# Substitutions in a minibinder against a Bacillales acylphosphatase

The binder covers a patch of acylphosphatase from Bacillales made of a glycine-rich loop, the start of the following helix and a neighbouring hydrophobic loop. This surface offers exposed backbone, positive charges and several aromatic rings. The structures and binding effects described here come from a model's predictions, not from measurements.

Target sequence: MLVRYKAIVLGKVQGVGFRYFTQHEALKHHINGTVRNLDDGSVEIDAEGEREDIARFIQAVKKGPMFSKVQEIKINKQEDTKHYTSFTIAY

Starting binder, 69 residues: SRLARIQRRFERVTGALKRRFGKEADVDAMYVDGRFIFWLKKGDRLHLLIAATDMSTEEILARARALLQ

The predicted pose of the binder on its target:
């Protein structure tokens, strides 16, 4: 069953390749959606896929790329799906 | 340690790229497989620069300038 979650990732997560790391992990875990930098220094992820795939994807995101530091992830299930067909970096 | 020195260089070079090019491009950077990868996105064009960790900041800035022209 397709589900959608939005996540806000806090910490040292910009300027360390976090968006590209996230895109790579999304591809590996069959997740579609978007990732973008927010003006407050956090990263927003909009993730769509099977619930177990999303759980594994979020665990990978928590590790982050080298030299990142994920301090907190605020995760909220969404009521709707957008039926994303790819995982892209939004600007 | 050696990794700590690499991290300090990564952060210094990434900062220099953002200061010089951040108004005209979205700049991001990653350390992976023993190398620095820099992304510079200007409009719809994405430029990739792969550098050894000991490549000088001056050389990296020059290569980035050339890519964005």
């Amino acid at each position: 069953m397709l589900v959608r979650y939005k996540a806000i990732v806090l910490g040292k997560v910009q300027g360390v390749g976090f968006r590209y790391f996230t895109q790579h992990e999304a591809l590996k875990h069959h997740i579609n959606g978007t990732v973008r930098n927010l003006d407050d220094g956090s990263v927003e992820i909009d993730a769509e896929g099977e619930r177990e795939d999303i759980a594994r994807f979020i665990q990978a995101v928590k590790k982050g790329p080298m030299f990142s530091k994920v301090q907190e992830i605020k995760i909220n299930k969404q009521e709707d799906t957008k039926h994303y067909t790819s995982f892209t970096i939004a600007y | 340690s050696r990794l700590a020195r690499i991290q300090r260089r990564f952060e210094r070079v990434t900062g220099a790229l953002k200061r010089r090019f951040g108004k005209e491009a979205d700049v991001d950077a990653m350390y992976v497989d023993g190398r620095f990868i820099f992304w510079l996105k200007k409009g719809d064009r994405l430029h990739l620069l792969i550098a050894a960790t000991d490549m000088s900041t001056e050389e990296i800035l020059a290569r980035a300038r050339a890519l964005l022209q």

In the binder's first helix, L3, I6, Q7 and F10 gather around target F67, while E11 pairs with target K12. Its first strand, from D26 to Y31, meets target V16, G17, R19 and their neighbours. On its second strand, W39 and K41 rest against target Y20 and Y91. Each variant is made from the incumbent, the best design so far, and compared with it.

## 1. D26M and K41Y

Binder D26 forms a salt bridge with target R19, and both it and binder K41 touch target Y91. With these substitutions, predicted affinity is far lower, and the starting design stays. The variant cannot be placed reliably on the target. Losing the salt bridge is a plausible cause, though the bulky tyrosine may also contribute.

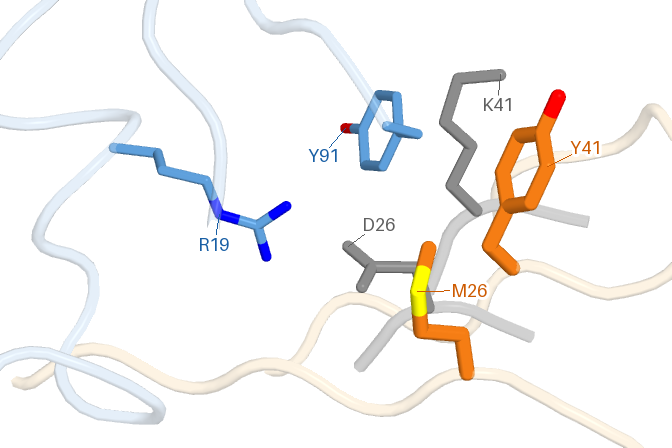
D26M and K41Y beside target R19 and Y91, with old side chains in gray, new ones in orange and target residues in blue. Dashes in these pictures mark polar contacts in a single prediction; the text counts only contacts that most of the models share.

## 2. F10N and D28V

Binder F10 lies against target V16 and F67. Binder D28 hydrogen-bonds to the backbone of target V16 and G17, pairs with R19 and touches Y20. Computed binding goes down sharply, leaving no trustworthy pose. Valine cannot make the carboxylate's polar interactions, and asparagine is a poor match for a hydrophobic surface, so either could be responsible.

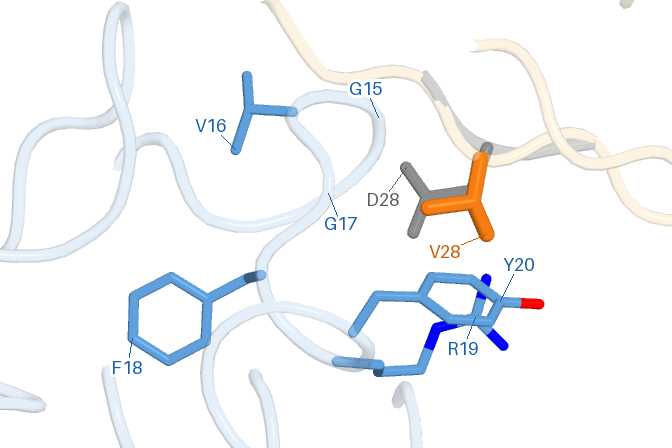
D28V laid onto the earlier pose, with target G15 through Y20.

## 3. F10N and Y31R

The same replacement of binder F10 now accompanies one at Y31, which leans on target M66 and F67. The pair is predicted to impair binding severely. No dependable complex emerges, perhaps because target F67 loses aromatic neighbours from both the binder's helix and its strand.

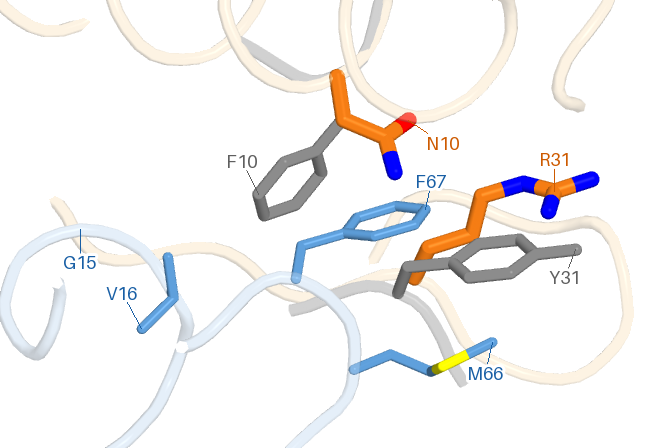
F10N and Y31R laid onto the earlier pose, near target V16, M66 and F67.

## 4. Q7E and K41H

Binder Q7 touches target F67 from the helix, and binder K41 meets target Y91 from the second strand. Predicted affinity is higher, and this variant becomes the incumbent.

E7 keeps the contact with target F67 and adds a salt bridge to K12, while H41 still touches target Y91. Glutamate has nearly the shape of glutamine, so it can add charge without giving up packing. That is an attractive explanation, but the histidine may share the credit.

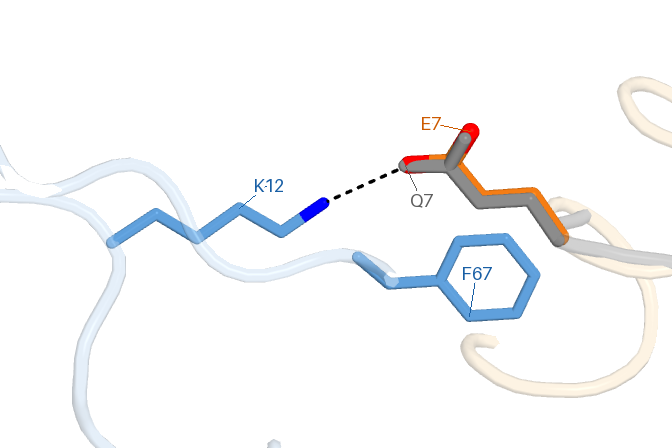
Q7E with target K12 and F67.

## 5. S1D and W39Y

Binder S1, at the chain's start, has no steady target contact, whereas W39 sits against target Y20. Computed binding goes up, and both substitutions are carried forward.

D1 also lacks a lasting contact. Y39 stays against target Y20, which binder M30 now reaches too. The smaller ring may let these side chains settle together, although an effect of the added negative charge cannot be excluded.

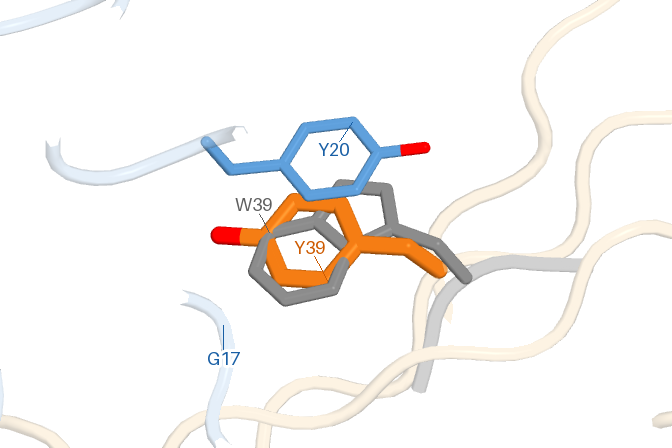
W39Y with target G17 and Y20.

## 6. E7L and Y31T

Binder E7 pairs with target K12 and touches F67, while binder Y31 covers target M66 and F67. Predicted affinity is much lower than the incumbent's, and the binder's placement becomes uncertain. Leucine cannot form the salt bridge, and threonine is probably too short to cover what the ring does.

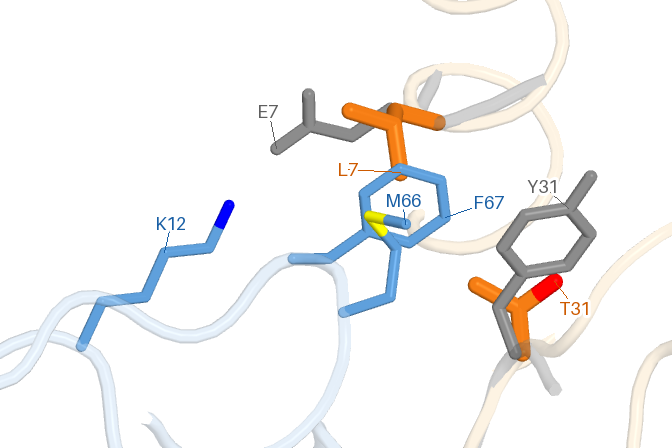
E7L and Y31T laid onto the earlier pose, with target K12, M66 and F67.

## 7. Y39F and H41K

Binder Y39, against target Y20, loses its hydroxyl, and H41, against target Y91, returns to lysine. This combination is predicted to impair binding, so the incumbent stays. Both new residues keep their partners, but binder M30 loses touch with target Y20. Histidine may suit target Y91 better than a flexible lysine does, though this variant does not separate the substitutions.

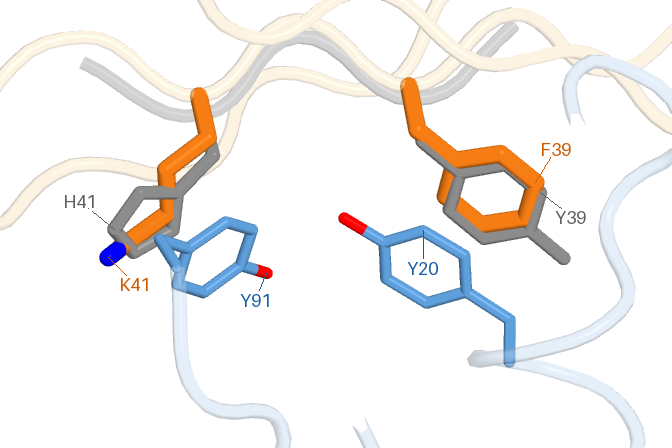
H41K and Y39F with target Y20 and Y91.

## 8. E7V and Y31W

Valine replaces binder E7, the partner of target K12 and F67, and tryptophan replaces Y31 beside target M66 and F67. Computed binding goes down by a wide margin.

V7 still touches target F67, and W31 retains the tyrosine's partners. However, the salt bridge from position 7 is gone, as is the contact between binder M30 and target Y20. The lost charge, valine's weak helix preference and the larger ring could all matter.

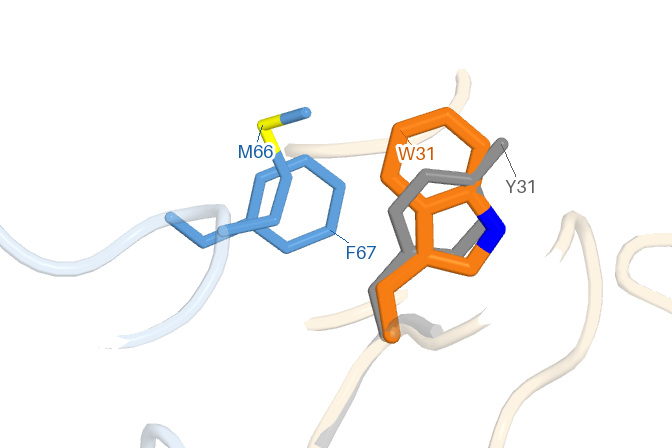
Y31W with target M66 and F67.

## 9. E7P and Y31R

Here proline takes the place of binder E7, next to target K12 and F67, and arginine that of Y31, on target M66 and F67. The result is a far lower predicted affinity, with no credible docked arrangement. Proline removes the charge and probably distorts the helix, while arginine brings a charge to a hydrophobic patch.

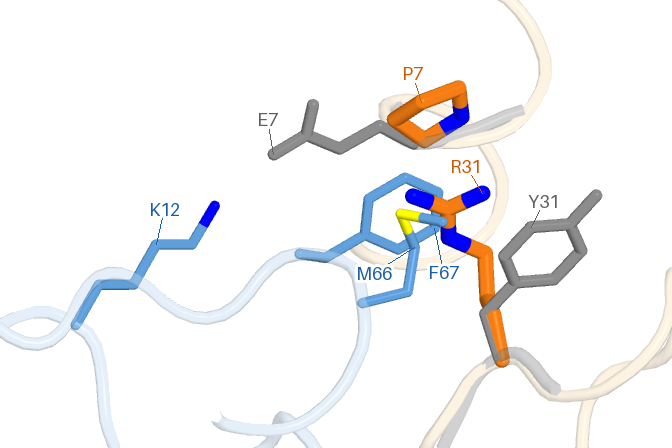
E7P and Y31R laid onto the earlier pose, with target K12, M66 and F67.

## 10. D26E and H41R

Binder D26 pairs with target R19 and, like binder H41, touches target Y91. Lengthening both side chains is predicted to impair binding greatly.

E26 keeps the salt bridge but loses target Y91, which R41 still touches. Binder L3 gains target M66, while binder M30 loses target Y20. These shifts suggest an altered fit, although they do not readily explain so large a drop.

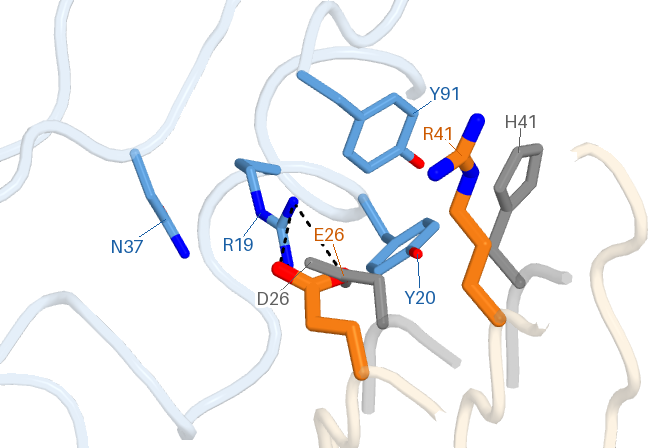
D26E and H41R with target R19, Y20, N37 and Y91.

## 11. D28Q and Y39S

In the incumbent, D28 hydrogen-bonds to the backbone of target V16 and G17, pairs with R19 and touches G15 and Y20. Binder Y39 also meets target Y20. Computed binding goes down steeply, and the pose is unresolved. Glutamine is neutral and probably too long for the aspartate's niche, while serine offers little surface to an aromatic partner.

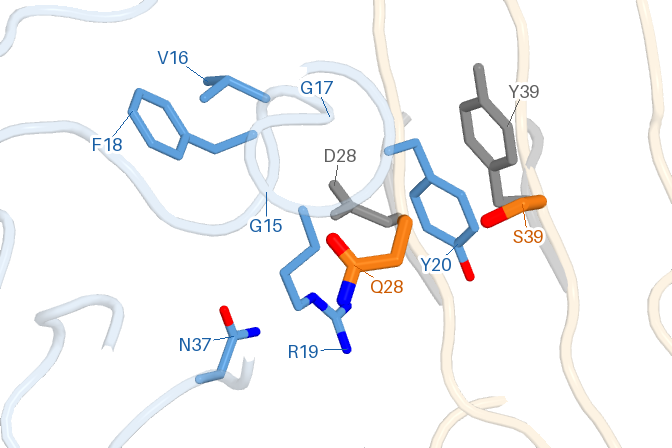
D28Q and Y39S laid onto the earlier pose, with target G15 through Y20 and N37.

## 12. M30Q and H41T

Binder M30 nestles among target G17, Y20, F21 and P65, and binder H41 adjoins target Y91. For this variant, predicted affinity is lower.

Q30 retains only target G17. T41 still touches target Y91 and gains hydrogen bonds to it and to target Y20. The new polar contacts apparently fail to make up for the methionine's lost hydrophobic packing.

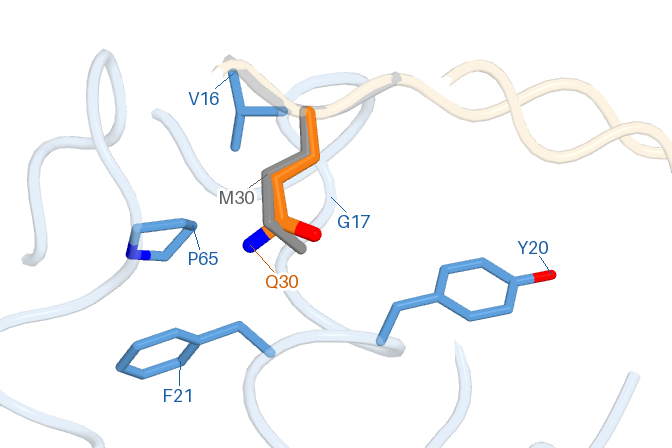
M30Q with target G17, Y20, F21 and P65.

## 13. F10W and E11R

Binder F10 contacts target V16 and F67, and its helix neighbour E11 forms a salt bridge with target K12. Together the substitutions are predicted to impair binding heavily.

W10 keeps the same partners, but R11 puts a positive charge near target K12, and binder E7 loses its salt bridge as well. Charge reversal is the likelier culprit, though the larger ring is not tested alone.

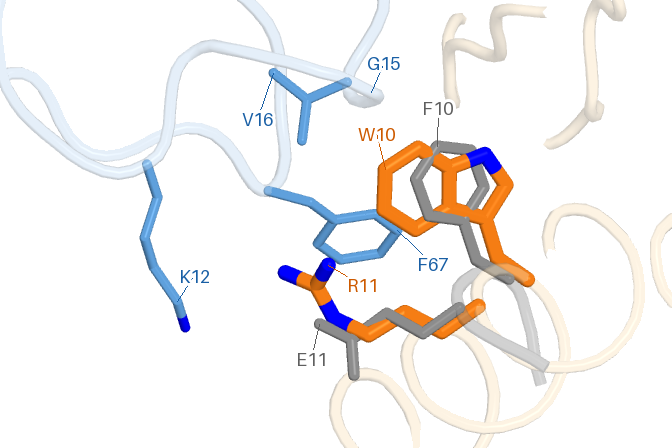
F10W and E11R with target K12, V16 and F67.

## 14. F10M and K18T

Methionine replaces binder F10 against target V16 and F67, and threonine replaces binder K18, which only grazes target G15. Predicted affinity is essentially unchanged, and the incumbent is kept.

M10 reaches both of the ring's partners, T18 makes no stable contact, and binder D28 gains a hydrogen bond to the backbone of target G15. Position 10 seems to need hydrophobic bulk more than aromaticity.

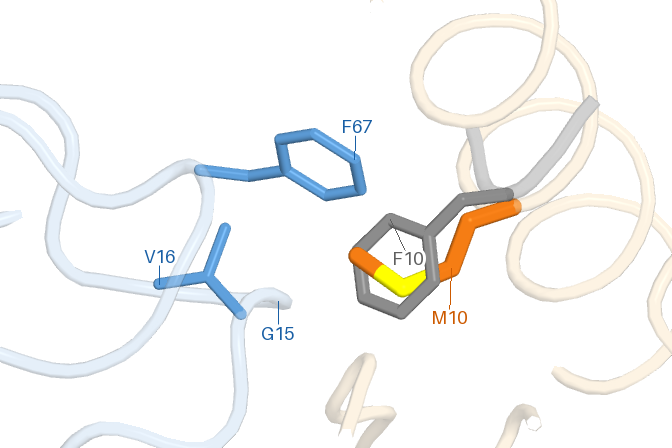
F10M with target G15, V16 and F67.

## 15. A29G and Y39F

Binder A29 shares a backbone hydrogen bond with target G17, and binder Y39 rests on target Y20. Computed binding stays about level, and neither substitution is adopted.

Both contacts survive, as neither requires the deleted methyl or hydroxyl. Unless glycine masks a cost, Y39F is tolerated, which points to H41K as the likelier problem in variant 7.

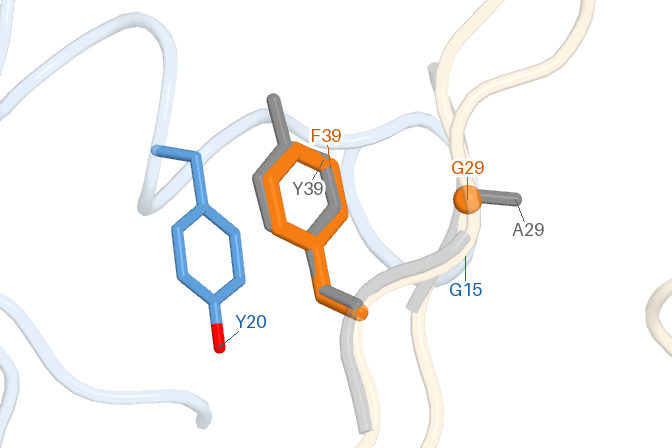
A29G and Y39F with target G15 and Y20.

## 16. L3W and M30N

Binder L3 touches target F67, while binder M30 spans target G17, Y20, F21 and P65. Computed binding goes down. W3 contacts target M66 instead of F67, and N30 keeps only target G17. As with glutamine, a polar amide at position 30 seems unable to fill the hydrophobic site, though the tryptophan may add its own cost.

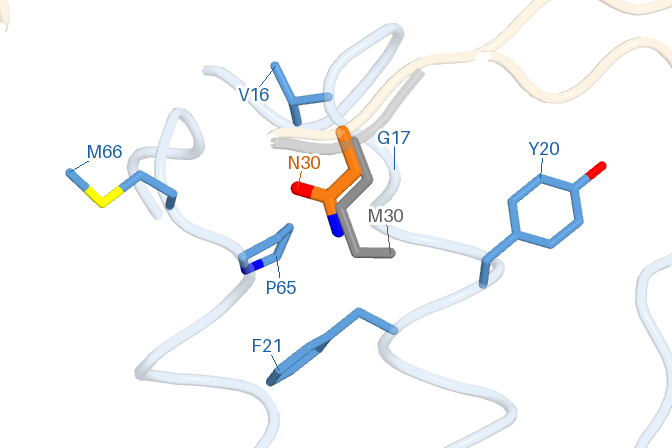
M30N with target G17, Y20, F21 and P65.

## 17. A29L and H41Y

Binder A29 lies backbone to backbone with target G17, and binder H41 sits against target Y91. With both enlarged, predicted affinity is far lower, and no reliable binding mode appears. Leucine may crowd the target's glycine-rich loop. However, tyrosine at 41 also features in variant 1, so it remains a suspect.

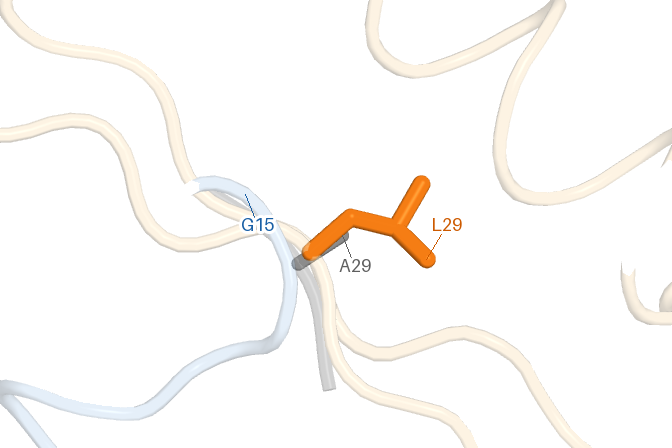
A29L with target G15.

## The best design and what the target wants

The best design is variant 5, which carries S1D, Q7E, W39Y and K41H. Its interface is modelled with confidence, and its predicted affinity is far higher than that of the starting design.

Final sequence: DRLARIERRFERVTGALKRRFGKEADVDAMYVDGRFIFYLHKGDRLHLLIAATDMSTEEILARARALLQ

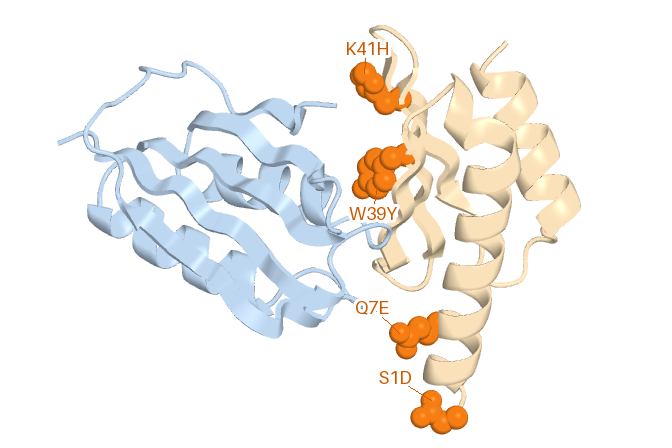
The final complex, with the target in pale blue, the binder in pale orange and the side chains that differ from the start as orange spheres.

Because the substitutions come in pairs, preferences at single positions are inferences. The predictions favor acidic binder residues facing the target's positive charges: glutamates at 7 and 11 for target K12, and short aspartates at 26 and 28 for target R19, with D28 also engaging the target's loop backbone.

They also favor hydrophobic packing, with phenylalanine or methionine at binder position 10 and tyrosine at 31 around target F67, and methionine at 30 against target Y20, F21 and P65. Binder position 29 does well as alanine or glycine, 39 with a single aromatic ring, and 41 as histidine.

The changes to avoid, judging by predicted binding, are a positive charge beside target K12, polar residues at binder positions 10 or 30, proline in the first helix, extra bulk at 29, and the tested replacements of binder D26, D28 and Y31.